The target is a nucleoid-associated protein of the YbaB/EbfC family from Candidatus Firestonebacteria, or possibly one domain of it: MFDKMKQMYDLQKKAREIKKELEATIVNVEEAGGKIKIAMNGEFKLVSISIDPYFLAPERKIDLENAIKRVISNGVGQSQAASAGKMKELTKGMGLPNF

The starting binder is a nanobody (VHH): QVQLVESGGGLVQAGGSLRLSCAASGNLFAVIAMGWYRQTPGSQRELVATITSKILGTAGNTNYVDSVKGRFTISGDNAKNTVYLQMSSLKPEDTAVYYCNLEQFNLLTGRTYDYWGQGTQVTVSS

Backbone model:
Amino acid sequence: MFDKMKQMYDLQKKAREIKKELEATIVNVEEAGGKIKIAMNGEFKLVSISIDPYFLAPERKIDLENAIKRVISNGVGQSQAASAGKMKELTKGMGLPNF
Amino acid sequence: QVQLVESGGGLVQAGGSLRLSCAASGNLFAVIAMGWYRQTPGSQRELVATITSKILGTAGNTNYVDSVKGRFTISGDNAKNTVYLQMSSLKPEDTAVYYCNLEQFNLLTGRTYDYWGQGTQVTVSS
């Protein structure tokens, strides 16, 4: 009864901690020789994006679209790896019941 | 998904003993508790015993409804992901369908989810 409520409180606290840690986990990824840069967090949200003015000409539209696709793909991949490592650390001892 | 399989029920004379087993399988991440509930026809399921998982540094604890204290013992076998209910000094009032329950916390939704077995009949004769 009381122990179950405490356990739930601790689990909710842990879930909030995990969210904060993933939000604070940042991967930085570049493409096109640094002309496209992103920062993505461990929850796969873009924190920042930088596009060099080189890509702001209409004739570079396709190249820009392709570079953005690559940088987001790489960002997701790196964010997945960072998030998996962080999650493994933060959830030690939760994989199987221990009575 | 989680599956629970109960066993060990049956017919026993008053004063006798039975041991119920509940084997859990499937995705057992962040299981916070397992327990036994019982139900008679026309009534709601009532708690009999619970055992909490030692998760996030919490000490494992057991809890019992007053009517079974000193007679029933809940325990776990971590190697088998199984909990037991050892029932002793059985009374006709203990006659019921006994259900295994498992509570699992989902870190992504922040919610607890309950899983139930199909139940095992315990009948205690006078």
């Amino acid at each position: 009864m009381f122990d179950k409520m405490k356990q739930m409180y601790d689990l909710q606290k842990k879930a909030r901690e995990i969210k904060k840690e993933l939000e604070a986990t940042i991967v930085n990824v570049e493409e096109a020789g640094g002309k496209i840069k992103i920062a993505m967090n461990g929850e796969f949200k873009l924190v920042s994006i930088s596009i060099d003015p080189y890509f702001l000409a209409p004739e570079r539209k396709i190249d820009l679209e392709n570079a953005i696709k690559r940088v987001i793909s790489n960002g997701v991949g790196q964010s997945q790896a960072a998030s998996a490592g962080k999650m493994k650390e933060l959830t030690k001892g939760m994989g199987l019941p221990n009575f | 998904q989680v599956q629970l399989v109960e066993s060990g029920g049956g017919l026993v004379q008053a004063g006798g003993s039975l041991r119920l087993s509940c084997a859990a399988s499937g995705n057992l991440f962040a299981v916070i508790a397992m327990g036994w509930y019982r139900q008679t026809p026309g009534s709601q399921r009532e708690l009999v015993a619970t055992i909490t998982s030692k998760i996030l540094g919490t000490a494992g604890n057991t809890n019992y409804v007053d009517s079974v204290k000193g007679r029933f013992t809940i325990s776990g076998d971590n190697a088998k992901n199984t909990v037991y209910l050892q029932m002793s000094s059985l009374k006709p009032e203990d006659t019921a369908v006994y259900y295994c329950n498992l509570e699992q916390f989902n870190l992504l939704t922040g919610r607890t989810y309950d899983y139930w077995g199909q139940g095992t009949q315990v009948t205690v004769s006078s």

The site combines a helical face near the target's N-terminus, from about Asp3 to Leu22, with a helical segment around Thr91 and the C-terminal tail, Met94 to Phe99. The nanobody's CDR3 lies along the N-terminal helix, CDR1 mostly meets the tail, and CDR2 touches both. Residues are numbered sequentially along each chain, without an antibody numbering scheme. All structures and binding effects here are predictions, and none is an experimental measurement.

Each variant is made from the working design, the best so far, and compared with it. Substitutions are always in the binder.

The first variant, L107F in CDR3, is predicted to bind better. Leu107 rests against target Ala15, Ile18 and Met94. Phenylalanine keeps these partners and also reaches Leu11, Lys14 and Thr91, while binder Thr58 gains a hydrogen bond to target Gln7. The broad ring probably fills the largely nonpolar space between the target's two ends more completely. Phe107 enters the working design.

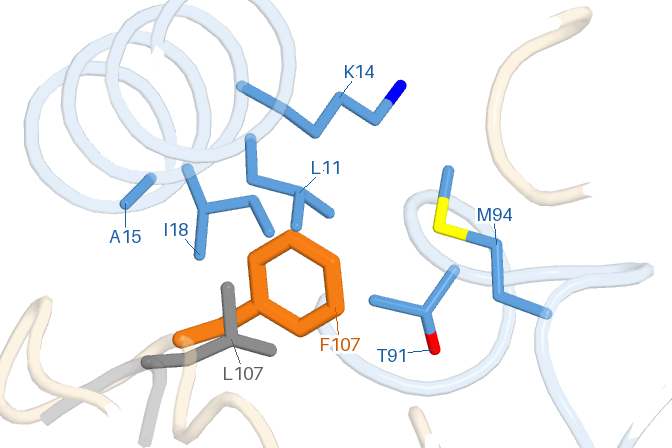
L107F among target Leu11, Lys14, Ala15, Ile18, Thr91 and Met94, with the old side chain gray, the new one orange and target residues blue. Dashes in these pictures mark polar contacts in a single prediction; the text follows the consensus of the predictions, so the two can differ.

With F105Y, also in CDR3, predicted binding is reduced. Phe105 lies on target Met8, Leu11, Gln12 and Ala15, but the tyrosine variant cannot be placed reliably on the target. Tyrosine adds only a hydroxyl, which may lack room or a hydrogen-bonding partner on this mostly hydrophobic patch. Phe105 stays.

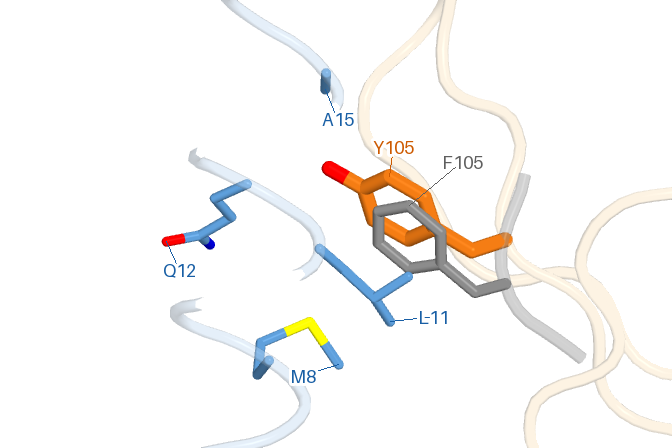
F105Y beside target Met8, Leu11, Gln12 and Ala15.

The CDR2 pair I51Q+T52V ranks lower. Gln51 retains the contact of Ile51 with target Phe99 and adds Pro97, while position 52 trades a faint contact with Phe99 for an equally faint one with target Gln7. Binder Met34 and Ser53 lose Phe99, and Lys54 loses its backbone hydrogen bond to target Asn98. Despite new CDR1 contacts, the tail seems less well seated. A polar amide beside Phe99 is a plausible cause, but the two substitutions cannot be separated, and both are dropped.

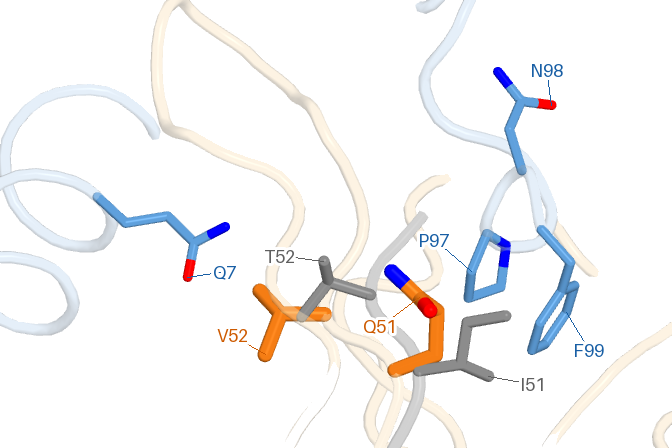
I51Q+T52V near target Gln7, Pro97, Asn98 and Phe99, with the old binder superimposed on the new pose.

A30L in CDR1 is predicted to be harmful. Ala30 forms a backbone-to-backbone hydrogen bond with target Met94, which leucine replaces with packing against Met94 and Gly95. Binder Val31 gains a backbone bond to Gly95, but Ile32 and Ser53 lose their contacts with target Gln7. The larger side chain appears to shift the fit of the neighboring loops, so alanine is retained.

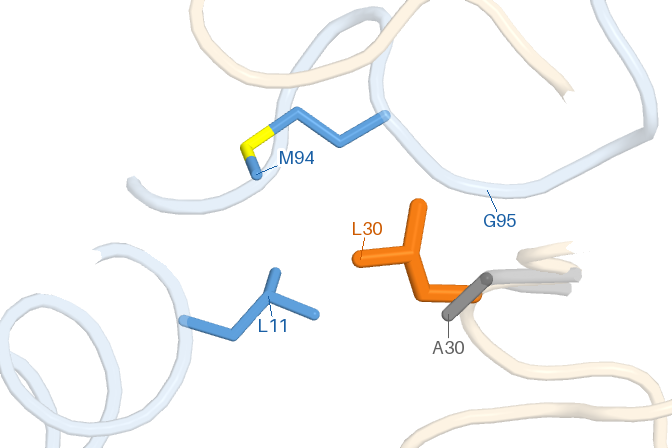
A30L with target Leu11, Met94 and Gly95.

I32M in CDR1 leaves predicted binding essentially unchanged. Isoleucine touches target Gln7, and the longer methionine extends to Met8 and Leu11 as well. Binder Thr58, however, loses its hydrogen bond to Gln7. The gain and loss may cancel, a reminder that additional contact need not improve a design. Ile32 remains.

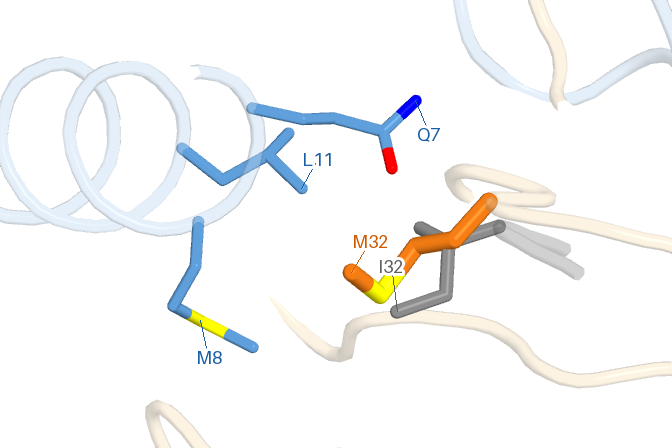
I32M facing target Gln7, Met8 and Leu11.

L56P+F107I, spanning CDR2 and CDR3, is predicted to bind worse. In the working design, Leu56 covers target Asp10, Leu11 and Met94, and Phe107 also touches the latter two. The variant has no dependable pose. Proline restricts the backbone and isoleucine lacks the ring's broad surface, so either could disturb this shared hydrophobic cluster. Neither is kept.

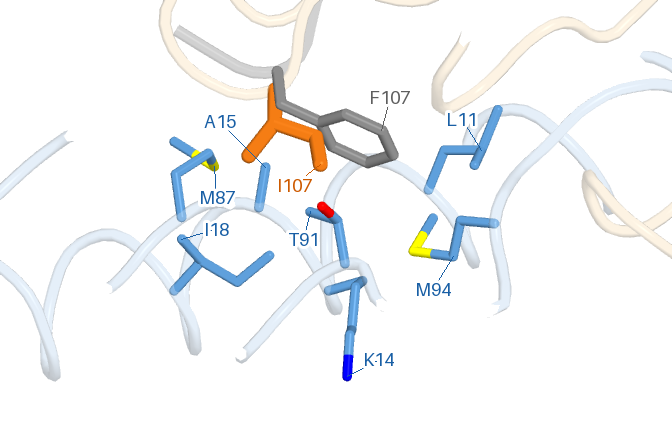
The F107I substitution among target Leu11, Lys14, Ala15, Ile18, Met87, Thr91 and Met94.

T52W in CDR2 ranks about the same as the working design. Thr52 only grazes target Phe99, whereas tryptophan leans against target Lys4. In exchange, binder Ile32 and Ser53 lose contact with target Gln7, and framework Asn61 loses its hydrogen bond to target Asp3. There seems to be room for a large ring here, but no net benefit, and threonine stays.

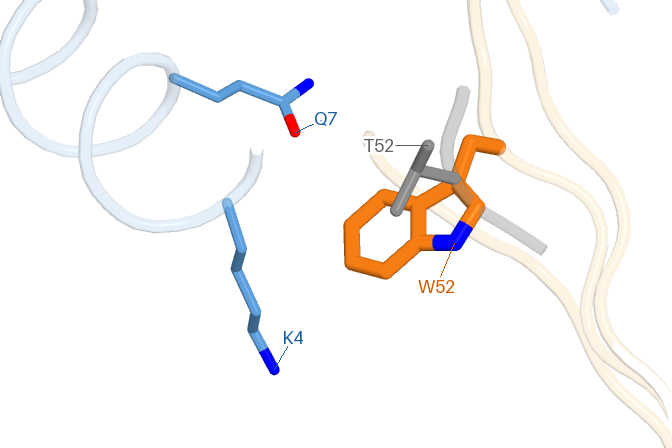
T52W near target Lys4 and Gln7.

Predicted binding is improved by G110R in CDR3. Glycine offers only a backbone hydrogen bond to target Gln12. Arginine preserves it and adds packing on target Ala15 and Arg16, although binder Thr112 loses touch with target Met8. Since Arg16 is also positive, the benefit probably comes from laying a long side chain along the helix, and not from charge attraction. Arg110 is carried forward.

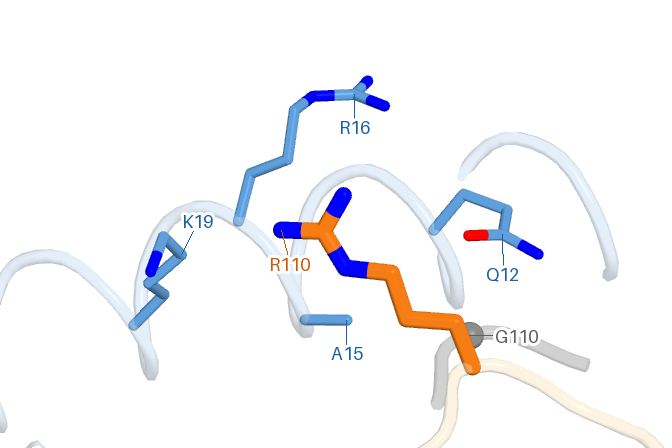
G110R alongside target Gln12, Ala15, Arg16 and Lys19.

S53M+F105H, in CDR2 and CDR3, ranks far lower. Ser53 normally hydrogen-bonds to the backbone of target Asn98, and Phe105 covers target Met8, Leu11 and Gln12. No trustworthy pose emerges for the variant. Methionine removes the serine hydroxyl and adds bulk, while histidine brings a smaller, polar ring to a hydrophobic patch. Either or both may be responsible, and the pair is discarded.

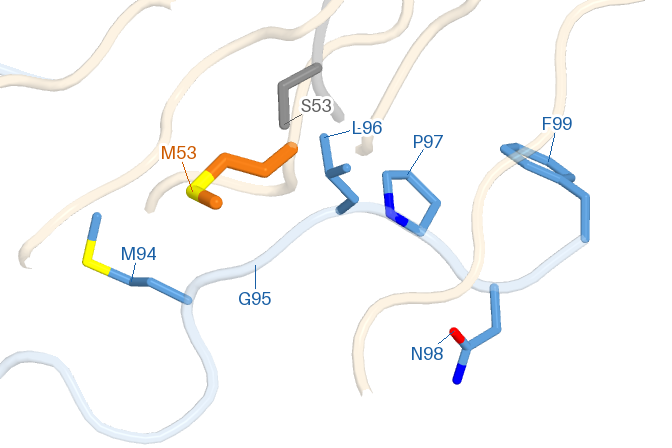
The S53M substitution beside the target tail, Met94 to Phe99.

F29L+R110E, in CDR1 and CDR3, is predicted to be helpful. Phe29 makes a backbone hydrogen bond with target Gly95, whereas Leu29 packs against target Thr91 and Met94, and neighboring binder Leu28 gains target Leu96 and Pro97. Glu110 gives up Gln12 and Arg16 on the target, keeps Ala15 and forms a salt bridge with Lys19, which also bonds to the backbone of binder Leu108. Binder Lys54 loses some contact with the tail. Better nonpolar packing and complementary charge are both reasonable explanations, and both substitutions join the working design.

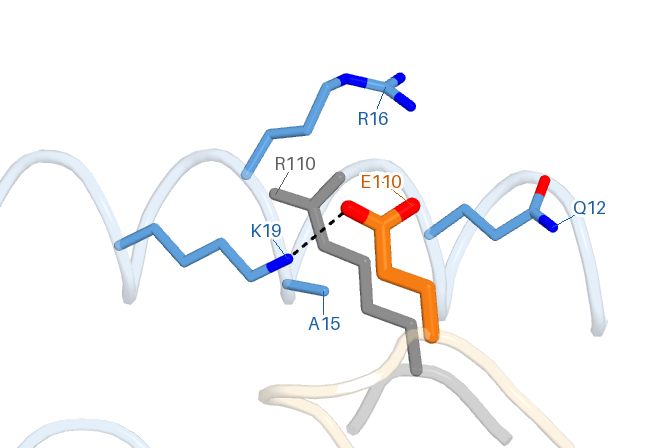
The R110E substitution with target Gln12, Ala15, Arg16 and Lys19.

L56I+E110R is predicted to bind worse. Isoleucine at CDR2 position 56 holds target Asp10 and Leu11 but loses Met94. Arg110 exchanges the Lys19 salt bridge for its earlier contacts with target Gln12 and Arg16. In CDR1, Leu28 also comes away from target Leu96 and Pro97, and Leu29 from Thr91. The looser hold on the target's C-terminal region may explain the result, though it cannot be assigned to one substitution. Leu56 and Glu110 remain.

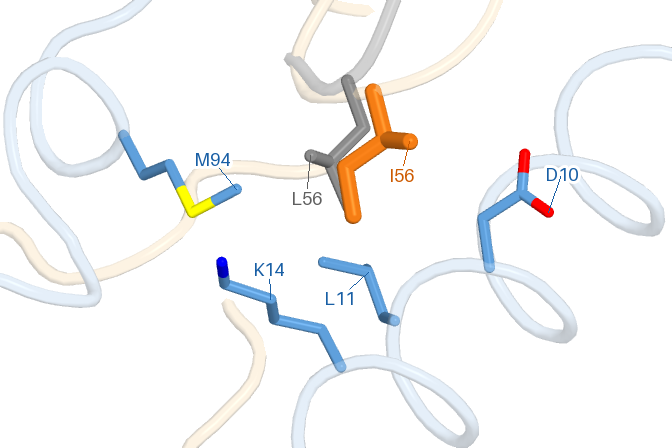
The L56I substitution near target Asp10, Leu11, Lys14 and Met94.

F105M sharply reduces predicted binding. The CDR3 ring that covers target Met8, Leu11, Gln12 and Ala15 gives way to a flexible chain, and the pose becomes uncertain. Methionine is nonpolar, so hydrophobicity alone seems insufficient. Together with the tyrosine result, this suggests that the patch suits a flat, rigid ring without polar groups. Phe105 is retained.

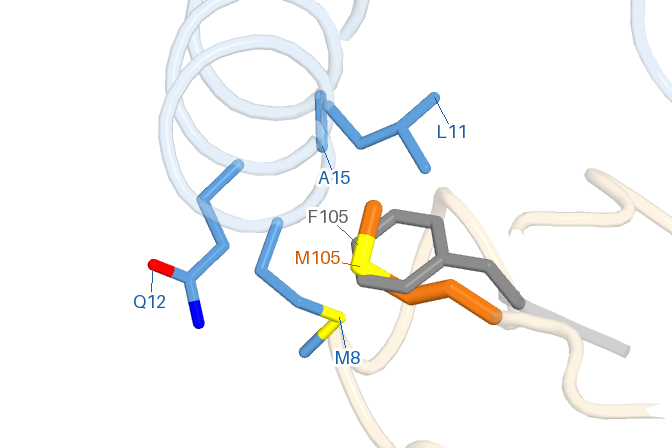
F105M against target Met8, Leu11, Gln12 and Ala15.

I32T+L56I is predicted to be harmless, with no clear gain. The smaller Thr32 only brushes target Gln7 and Leu11, while Ile56 this time preserves leucine's contacts with target Asp10, Leu11 and Met94. Binder Ile55 loses Gln7 and Met94, and Thr58 loses Gln7, without an evident penalty. Isoleucine can therefore be accommodated at position 56 in this setting. The working design is unaltered.

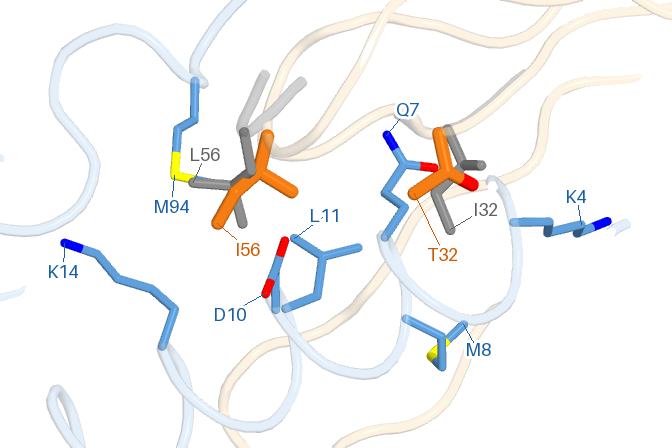
I32T+L56I with target Lys4, Gln7, Met8, Asp10, Leu11, Lys14 and Met94.

I32T on its own also ranks about level. Threonine, branched like isoleucine, maintains the contact with target Gln7. Binder Lys54 gains target Phe99, while Leu28 loses target Leu96. Position 32 appears tolerant of both size and polarity, perhaps because its main partner is a polar glutamine. The substitution is not adopted here.

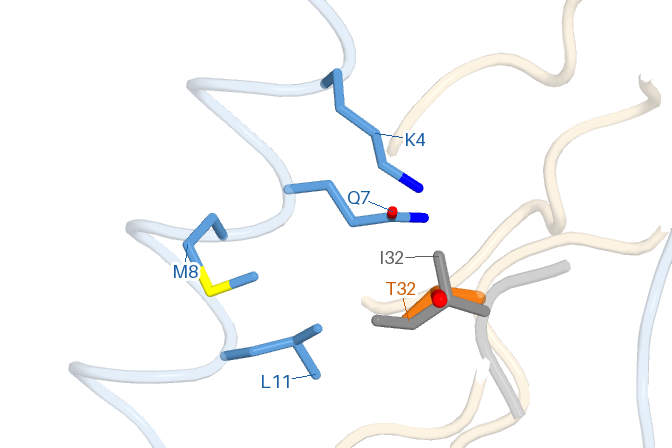
I32T beside target Lys4, Gln7, Met8 and Leu11.

Predicted binding falls with I55T in CDR2. Ile55 sits against target Gln7 and Met94, linking the helix and tail, whereas threonine makes only glancing contact with target Met94, Leu96 and Asn98. Binder Lys54 again gains Phe99. The exchange tolerated at position 32 probably fails here because this position needs nonpolar bulk to bridge the two surfaces. Ile55 stays.

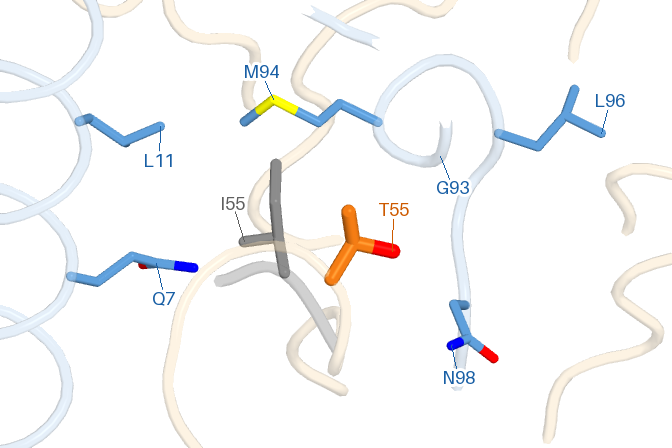
I55T among target Gln7, Leu11, Gly93, Met94, Leu96 and Asn98.

I32T+E110R ranks higher. Thr32 keeps target Gln7, and Arg110 replaces the Lys19 salt bridge with the backbone bond to target Gln12 and packing on Arg16, while still covering Ala15. Binder Lys54 gains target Phe99, Leu28 loses Leu96, and Leu108 loses its bond to Lys19. I32T alone was neutral, yet E110R ranked lower when paired with L56I. The effect thus seems to depend on the combination, in a way the contacts do not fully explain. Both substitutions are carried forward.

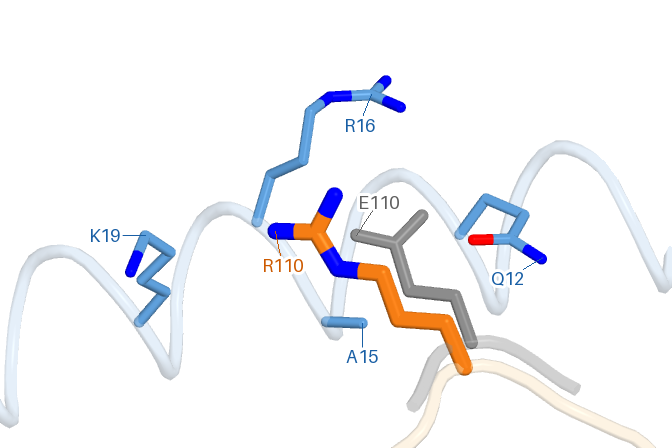
The E110R substitution with target Gln12, Ala15, Arg16 and Lys19.

A30T+F107Y, in CDR1 and CDR3, is predicted to bind much worse. Thr30 bonds to the backbone of target Met94 through its side chain, replacing alanine's main-chain bond. Tyr107 touches the same target residues as phenylalanine. Nearby, binder Leu29 loses target Thr91 and Met94, and Leu28 loses Pro97, although Lys54 and Leu56 gain contacts. Crowding at position 30 would agree with A30L, but a hydroxyl in the nonpolar space around position 107 could also be costly. Neither substitution is kept.

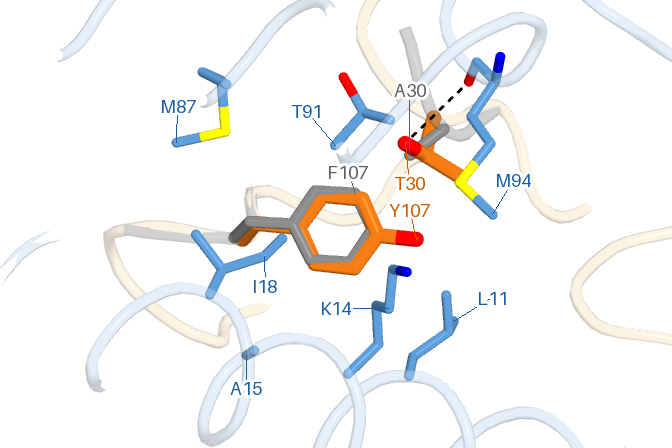
F107Y, from the A30T+F107Y variant, near target Leu11, Lys14, Ala15, Ile18, Met87, Thr91 and Met94.

L29W in CDR1 ranks lower. Leucine's packing on target Thr91 and Met94 is replaced by a backbone hydrogen bond to Gly95, as seen with Phe29. Binder Ala30 loses its backbone bond to Met94, and Leu28 loses target Pro97, which framework Asn81 now touches. A large aromatic side chain seems to shift CDR1 along the tail, so Leu29 is retained.

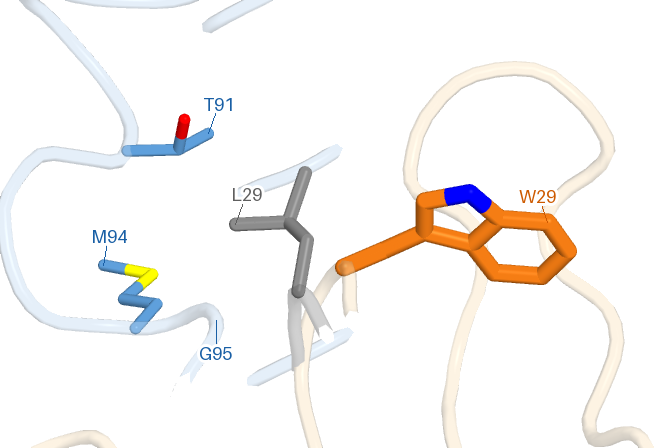
L29W beside target Thr91, Met94 and Gly95.

The best design overall carries F29L+I32T+L107F+G110R relative to the start. It ranks far higher than the starting nanobody, and its interface is predicted with confidence.

Its sequence is: QVQLVESGGGLVQAGGSLRLSCAASGNLLAVTAMGWYRQTPGSQRELVATITSKILGTAGNTNYVDSVKGRFTISGDNAKNTVYLQMSSLKPEDTAVYYCNLEQFNFLTRRTYDYWGQGTQVTVSS

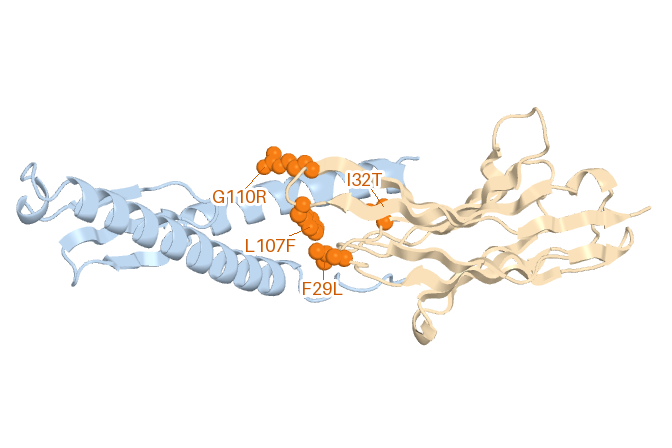
The final complex, with the target pale blue, the binder pale orange and side chains that differ from the start shown as orange spheres.

For this target, the predictions favor a hydrophobic center that engages the N-terminal helix and the C-terminal region together. Phenylalanine suits binder position 105, over target Met8 and Leu11, and position 107, between the helix and target Thr91 and Met94. Aliphatic side chains at binder positions 29, 55 and 56 complete the packing around Met94. A small Ala30 preserves the backbone bond to the tail, while binder Ile51, Ser53 and Lys54 help hold target Asn98 and Phe99.

The edges allow more choice. Position 110 favors a long side chain over target Ala15, with arginine or glutamate preferred according to the accompanying substitutions, and positions 32 and 52 tolerate varied side chains. The predictions argue against replacing Phe105, adding bulk at positions 29 or 30, and putting a small polar residue at 55. They also counsel caution with polar groups at 51 and 107, bulk at 53 and proline at 56, though these were tested only in pairs.